A binder for this site on the HLGFF motif protein from Kingella had to cover a chemically mixed surface. Its strands and flanking loops placed aromatic and aliphatic side chains beside serine, histidine, acidic residues and backbone groups. The problem was to bury the nonpolar parts without leaving polar groups short of partners.

Target sequence: MHYFSIADADGRHLGFLVMDAGENESGGQFALSIAEDAQEFPAALLKLAQNQDALFWQATPRGVNLNDGDGRLIGSIFEETLTLAGQRYLLQDLTGSL

Starting design, a 79-residue minibinder: MSKKAQIEIYIKILIKILEEFGILDEELYEELVNSSGNYEEAEKVVERIIEKIKHLPPEKQKFLKEFLKNYLKLVEELQ

Backbone model:
């Protein structure tokens, strides 16, 4: 499993991201948590976490694609940057530290 | 996709987190899997997990508490 913290541009903690590697390890499901005090959380992240459709990730040569249960691209991860609905967030890889 | 299917994915990921953190046993596994249909049962199992993690480093506790709170919100919305 891969564990990440999500922060805004100022380094303020917004939540966590967990990516579960399925049998093929190049894709799988993911889950989000939202920090209780993240009141300035962008609407796209709040909607994603609160609606909680089946959420999938897929590794590609250019990073990680994030898709909803209908296969629509909803975001991406590239070089420790999470992009959702045109907004960019900082990811910190916690997999070795947790 | 249904909210129930979504909760089942969230539980699957929670189970793997608990296993990697070394606090999963068969009783806890069954309690967590069976808790999604009842907020009161979900609240009880979450409280048990929070007690079981008190010996873990603070960063692991913060991580799990945040995910468990989000799990409770999902179960509550299913009601």
């Amino acid at each position: 499993m891969h564990y990440f913290s999500i922060a805004d541009a100022d380094g303020r903690h917004l939540g966590f991201l967990v990516m579960d590697a399925g049998e093929n390890e190049s894709g799988g499901q993911f889950a989000l948590s939202i920090a209780e005090d993240a009141q300035e959380f962008p609407a796209a992240l709040l909607k994603l976490a609160q609606n909680q459709d089946a959420l999938f990730w897929q590794a590609t040569p250019r990073g990680v694609n994030l898709n909803d249960g209908d296969g629509r691209l909803i975001g991406s991860i590239f070089e420790e940057t999470l992009t959702l609905a045109g907004q960019r967030y900082l990811l910190q890889d916690l997999t070795g530290s947790l | 996709m249904s909210k129930k299917a979504q909760i089942e994915i969230y539980i699957k990921i929670l189970i793997k987190i608990l296993e990697e953190f070394g606090i999963l046993d068969e009783e806890l596994y069954e309690e967590l899997v069976n808790s999604s249909g009842n907020y009161e049962e979900a609240e009880k199992v979450v409280e048990r997990i929070i007690e079981k993690i008190k010996h873990l480093p603070p960063e692991k506790q913060k991580f799990l508490k945040e995910f468990l709170k989000n799990y409770l919100k999902l179960v509550e919305e299913l009601q």

All structures and binding outcomes described here came from computation, and none from experiment. The binder faced the target mainly with its first and fourth helices. Each candidate was one swap made in the best design so far and compared with it.

## Candidate 1: E59T

E59T was examined, and predicted binding was essentially unaffected. Binder Glu59, in helix 4, had rested against Leu98 at the target's C-terminus, which the shorter, neutral threonine only grazed. Neither the charge nor this contact appeared to matter much. The starting design was kept.

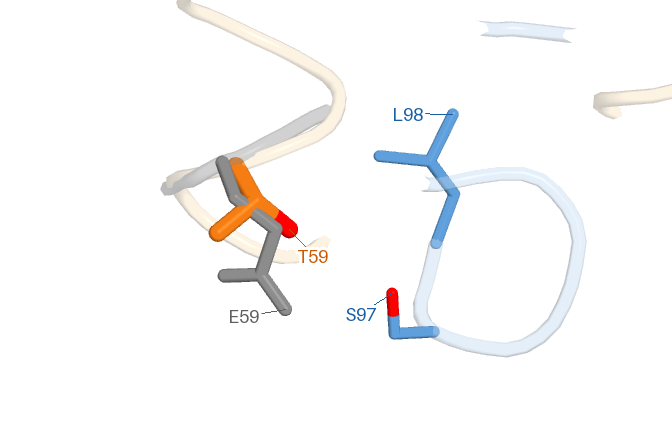
Close-up of E59T with target Ser97 and Leu98, showing the old side chain in gray, the new one in orange and target residues in blue. Only one of the repeated predictions is pictured each time, with dashes for its possible hydrogen bonds; the text goes by what most predictions agree on, which may be fewer bonds.

## Candidate 2: I17L

I17L left the design a weaker predicted binder. In helix 1, Ile17 had touched target Met1, Tyr3 and Val18, whereas leucine missed Val18. Binder Ile13 also lost target Phe30, although binder Lys60 gained a hydrogen bond to the target's Leu98 backbone. Since the isomers are similarly hydrophobic, the position of the branch probably determined the fit. Ile17 stayed.

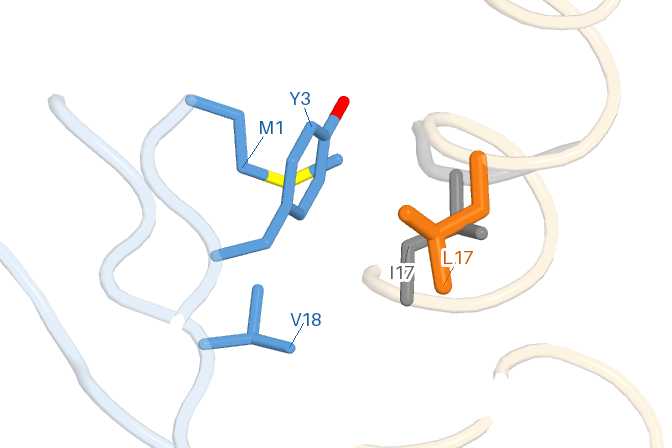
Close-up of I17L with target Met1, Tyr3 and Val18.

## Candidate 3: Q6R

The modelled consequence of Q6R was preserved binding. Gln6, early in helix 1, had lain against the target loop residues Gln52 and Asp53 and hydrogen-bonded to the Gln52 backbone. Arginine bonded to the backbone of target Gln50 instead and still touched Asp53, which binder Met1 now reached too. One backbone bond apparently substituted for another, and Gln6 was retained.

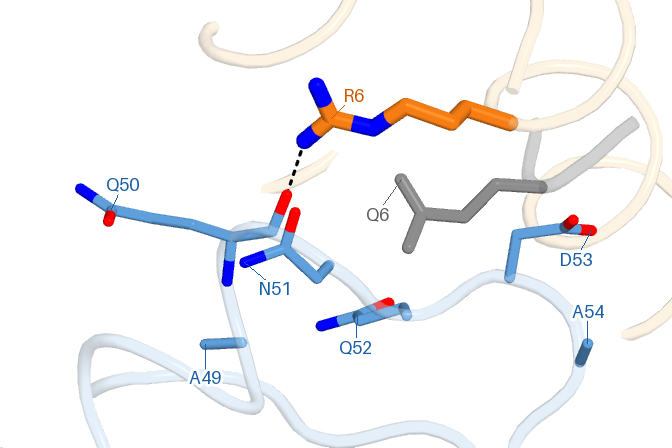
Close-up of Q6R with target residues Ala49 through Ala54.

## Candidate 4: K16Y

With K16Y, predicted binding was sharply diminished. Lys16 in helix 1 had contacted target Met1 and formed a salt bridge with target Asp20. The tyrosine variant could not be placed reliably, so its contacts were unknown. Replacing the aspartate's positive partner with a bulky, neutral ring was a plausible cause. The swap was discarded.

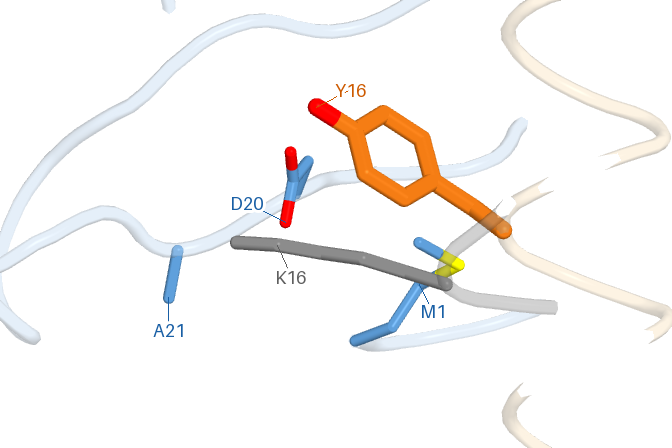
Close-up of K16Y with target Met1, Asp20 and Ala21.

## Candidate 5: F67Q

F67Q made the design a weaker binder in the prediction. From helix 4, Phe67 had spread across the target's strands at Phe16, Val18, Ala31, Leu32 and Ser33. Glutamine offered only a hydrogen bond to Ser33. Binder Asn70 lost its bond to the target's Ile34 backbone, while binder Ile9 and Ile13 lost target Gln29 and Phe30, respectively. A polar amide seemed a poor substitute for broad nonpolar coverage, and Phe67 stayed.

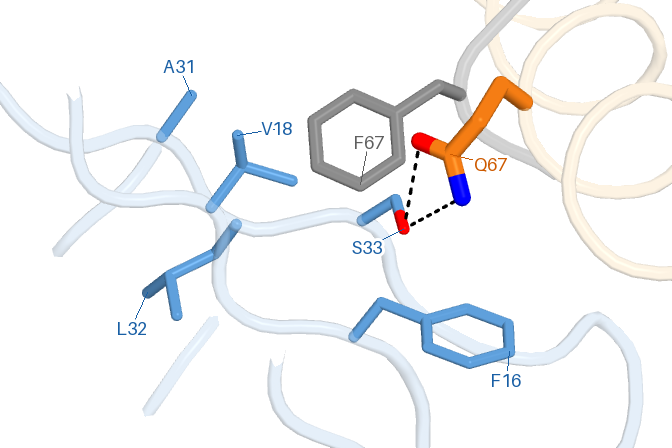
Close-up of F67Q with target Phe16, Val18, Ala31, Leu32 and Ser33.

## Candidate 6: F67K

The computed consequence of F67K was greatly weakened binding. With lysine in place of the helix 4 ring, no dependable arrangement of the complex emerged. The patch that Phe67 had covered offered no acidic partner, so burying a positive charge there was probably costly. The swap was dropped.

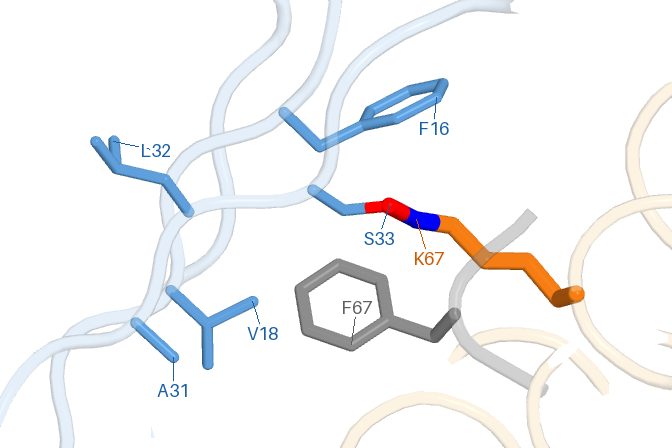
Close-up of F67K with target Phe16, Val18, Ala31, Leu32 and Ser33.

## Candidate 7: K62A

K62A was examined next, and expected binding was about unchanged. Lys62 in helix 4 had only brushed target His13 and Phe16, and alanine made no persistent contact. Binder Phe67 also lost its contact with Phe16. The long lysine apparently contributed little, but removing it brought no advantage, so it remained.

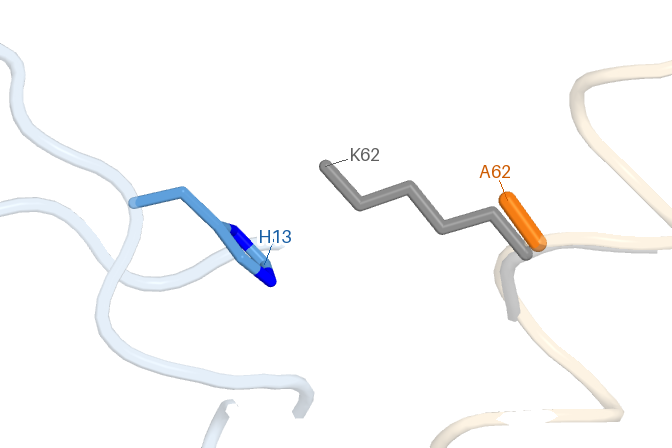
Close-up of K62A with target His13.

## Candidate 8: N70L

N70L left the design a much weaker predicted binder. Asn70 in helix 4 had sat against target Ser33 and hydrogen-bonded to the backbone of target Ile34. Leucine, similar in size but nonpolar, kept the Ser33 contact and could not make the bond. Binder Ile13 and Phe67 also lost target Phe30 and Phe16, respectively. The backbone at this strand likely needed a polar partner, and Asn70 was kept.

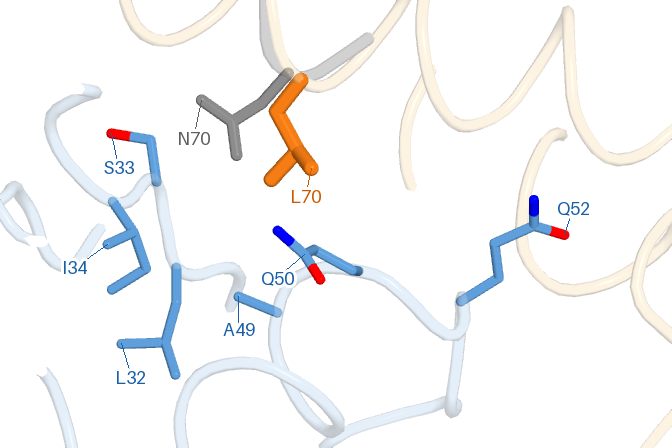
Close-up of N70L with target Leu32, Ser33, Ile34, Ala49, Gln50 and Gln52.

## Candidate 9: E66H

The predicted consequence of E66H was severely weakened binding. Glu66 in helix 4 had hydrogen-bonded to target His13 and Ser33 while lying against Phe16 and Ala35. The histidine variant gave no trustworthy model of the complex. A flexible carboxylate can accept hydrogen bonds from several directions, which an imidazole presumably could not reproduce here. Glu66 stayed.

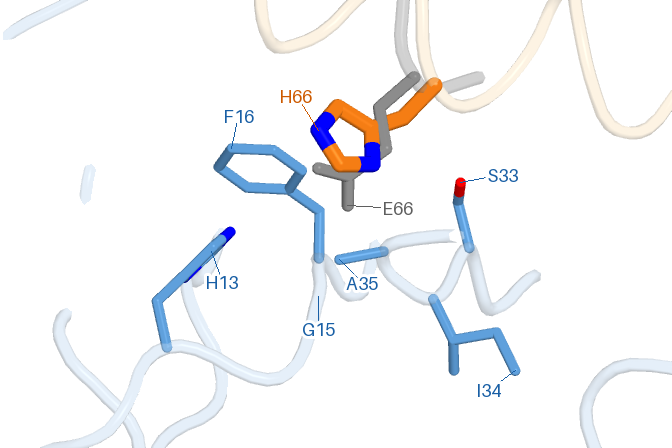
Close-up of E66H with target His13, Gly15, Phe16, Ser33, Ile34 and Ala35.

## Candidate 10: F67L

On examination of F67L, modelled binding was largely unaffected. Leucine at this helix 4 position kept target Phe16 and Ser33 but gave up Val18, Ala31 and Leu32, while binder Ile13 gained target Met1. Taken with the glutamine and lysine results, this suggested that nonpolar bulk mattered more than aromaticity. With no clear gain, Phe67 was retained.

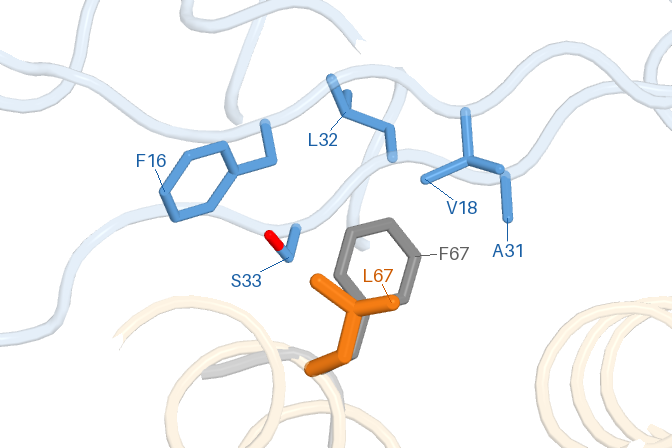
Close-up of F67L with target Phe16, Val18, Ala31, Leu32 and Ser33.

## Candidate 11: F67A

F67A left the design a weaker binder by computation. Of the strand surface that the helix 4 ring had covered, alanine made only glancing contact with target Ser33. Being nonpolar was apparently insufficient when the side chain was too short to fill the space. The starting design remained the best design so far.

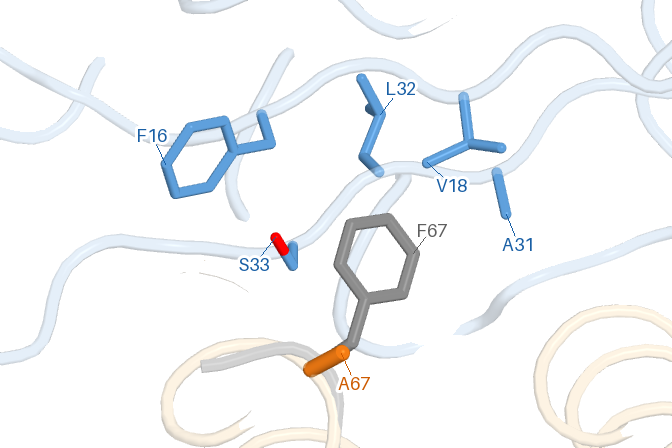
Close-up of F67A with target Phe16, Val18, Ala31, Leu32 and Ser33.

## Candidate 12: F63I

The predicted consequence of F63I was strengthened binding. Phe63 in helix 4 had met target Tyr3, Phe16, Val18 and Leu98, and isoleucine kept all but Val18. Binder Phe21 gained target Tyr3, and binder Glu59 gained target Leu94. In helix 1, Ile9, Tyr10 and Ile13 lost target Gln29, Ala31 and Phe30, respectively. These mixed changes did not clearly explain the gain, though a smaller hydrophobe may have let the binder settle more comfortably. F63I was carried forward.

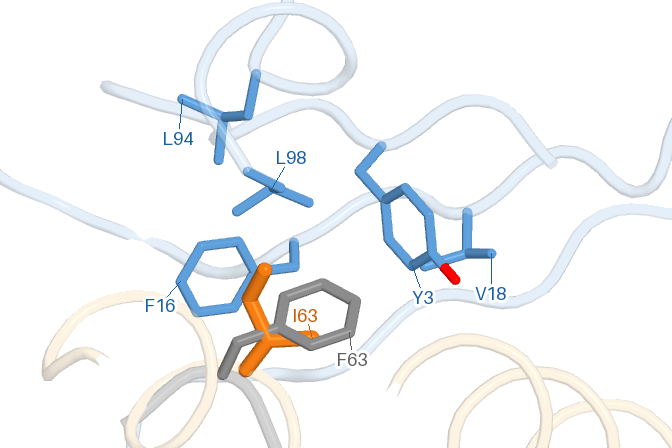
Close-up of F63I with target Tyr3, Phe16, Val18, Leu94 and Leu98.

## Candidate 13: I63Y

I63Y was examined in this new background, and predicted binding was greatly diminished. Tyrosine kept the isoleucine's partners, reached target Leu94 and hydrogen-bonded to the target's Leu17 backbone. Binder Lys3 also gained a bond to the target's Gln50 backbone, and binder Phe67 regained Phe16. However, binder Ile17 lost target Met1, binder Glu20 lost its bond to that residue's backbone, and binder Phe21 lost target Leu98. The larger side chain may have pried the end of helix 1 away, outweighing its new contacts. Ile63 was kept.

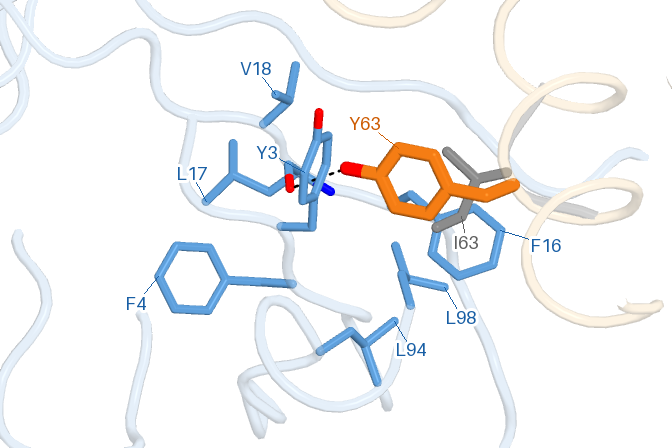
Close-up of I63Y with target Tyr3, Phe4, Phe16, Leu17, Val18, Leu94 and Leu98.

## Candidate 14: F67Y

F67Y left the design a far weaker predicted binder. In the best design so far, Phe67 of helix 4 lay over target Val18, Ala31, Leu32 and Ser33. With tyrosine, the binder's placement became too uncertain to assign contacts. The only chemical difference was a hydroxyl, which probably lacked room or a hydrogen-bonding partner. The swap was not adopted.

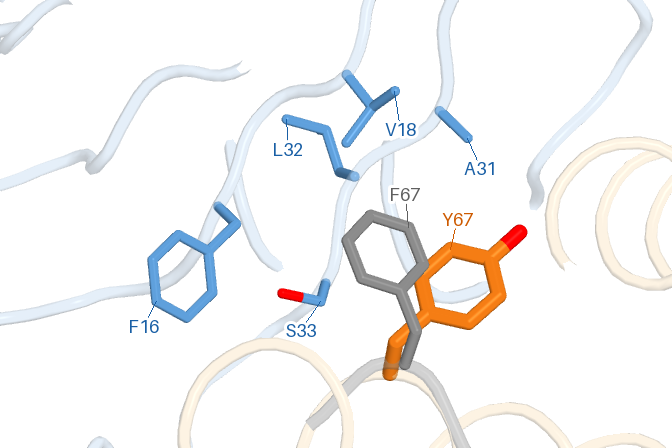
Close-up of F67Y, with the variant laid onto the earlier design's pose beside target Phe16, Val18, Ala31, Leu32 and Ser33.

## Candidate 15: I13F

The computed consequence of I13F was strengthened binding. In the Ile63 background, Ile13 of helix 1 had touched only target Val18 and Ala31. Phenylalanine kept these and extended to Met1, Asp20, Gln29 and Phe30. Binder Lys12 gained a hydrogen bond to target Gln29. Binder Glu66 gained one to the target's Phe16 backbone and pressed against Ser33, while losing close packing with His13. The broad ring seemed to cover strand surface that isoleucine had left open. F63I/I13F became the best design so far.

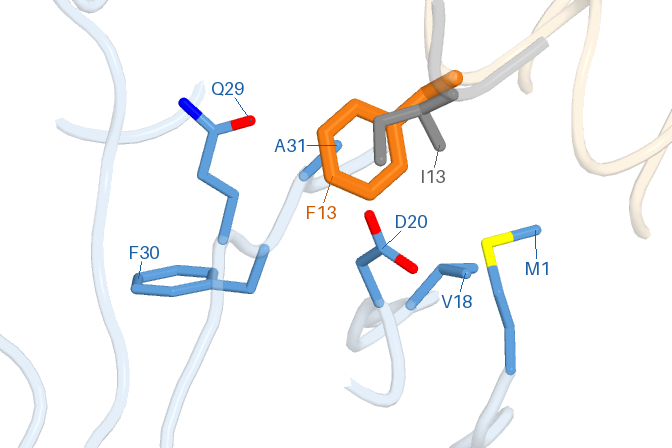
Close-up of I13F with target Met1, Val18, Asp20, Gln29, Phe30 and Ala31.

## Candidate 16: A5R

When A5R was examined, predicted binding was essentially unaffected. Ala5, near the start of helix 1, had made no lasting contact. Arginine reached the target loop and formed a salt bridge with Asp53, and binder Lys3 gained a bond to the target's Gln50 backbone. A peripheral ion pair may do little more than repay the cost of shedding water and ordering a long side chain. Ala5 stayed.

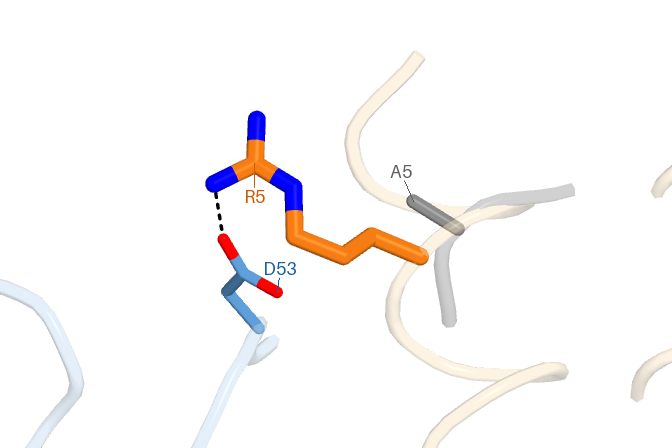
Close-up of A5R with target Asp53.

## Candidate 17: Y10M

Y10M left the design about as good a binder in the prediction. Tyr10 in helix 1 had hydrogen-bonded to the backbone of target Leu32, a residue that methionine only skimmed. Unlike the loss at Asn70, losing this backbone bond had no evident cost, and the contacts did not show why. Tyr10 was retained.

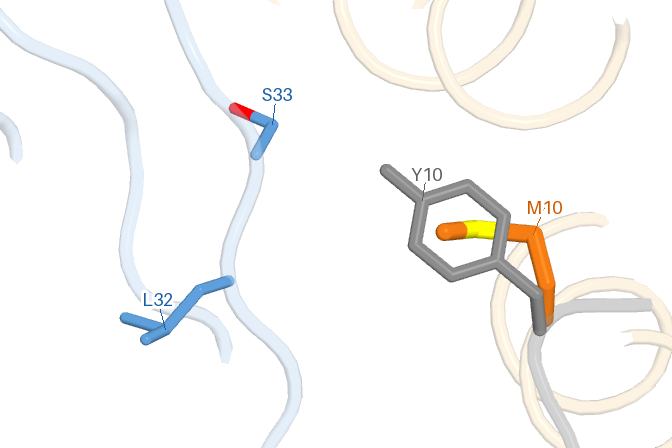
Close-up of Y10M with target Leu32 and Ser33.

## Candidate 18: K69R

The modelled consequence of K69R was preserved binding. Lys69 in helix 4 had formed a salt bridge with Glu36 in a target loop. Arginine maintained the bridge and added packing against the same residue. Either positive side chain appeared adequate, and Lys69 was kept.

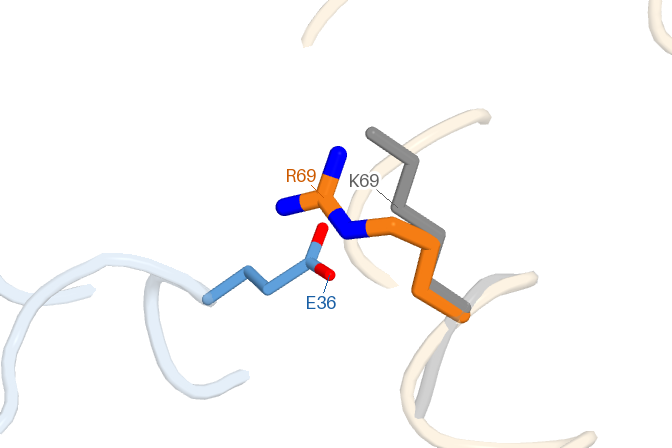
Close-up of K69R with target Glu36.

## Final design and preferences of the site

The best design overall was F63I/I13F. It was predicted to bind far better than the starting design, and its interface was modelled with confidence.

Final sequence: MSKKAQIEIYIKFLIKILEEFGILDEELYEELVNSSGNYEEAEKVVERIIEKIKHLPPEKQKILKEFLKNYLKLVEELQ

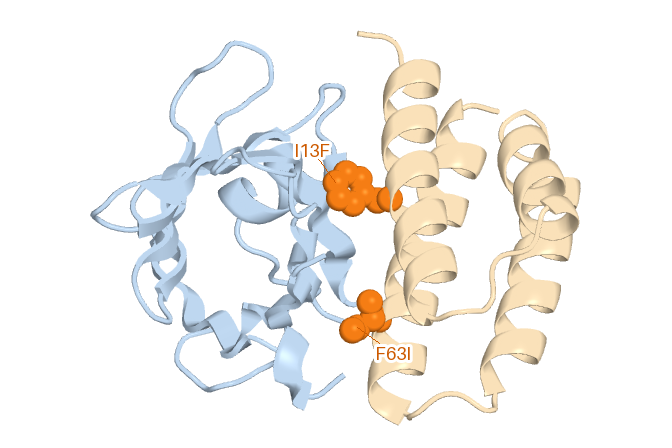
The whole final complex, with the target in pale blue, the binder in pale orange and side chains that differ from the start as orange spheres.

The predictions favored a nonpolar core sized to each position. Binder position 13 did better with phenylalanine, spanning the surface around target Val18 and Ala31. Position 63 did best with a compact isoleucine against target Tyr3, Phe16 and Leu98, and position 17 preferred isoleucine to leucine. Position 67 needed a substantial hydrophobe: phenylalanine or, in the starting background, leucine.

Around that core, the predictions favored keeping specific polar partners: binder Lys16 for target Asp20, binder Glu66 for target His13 and Ser33, and binder Asn70 for the target's Ile34 backbone. Each was tested with only one replacement, but each replacement was costly. The swaps tried at binder positions 5, 6, 10, 59, 62 and 69 made little difference.

The changes to avoid, on these predictions, were polar, charged or very small side chains at position 67, tyrosine at 63 or 67, and loss of those polar partners. Added contacts helped only when the side chain's size and chemistry also appeared to suit the site.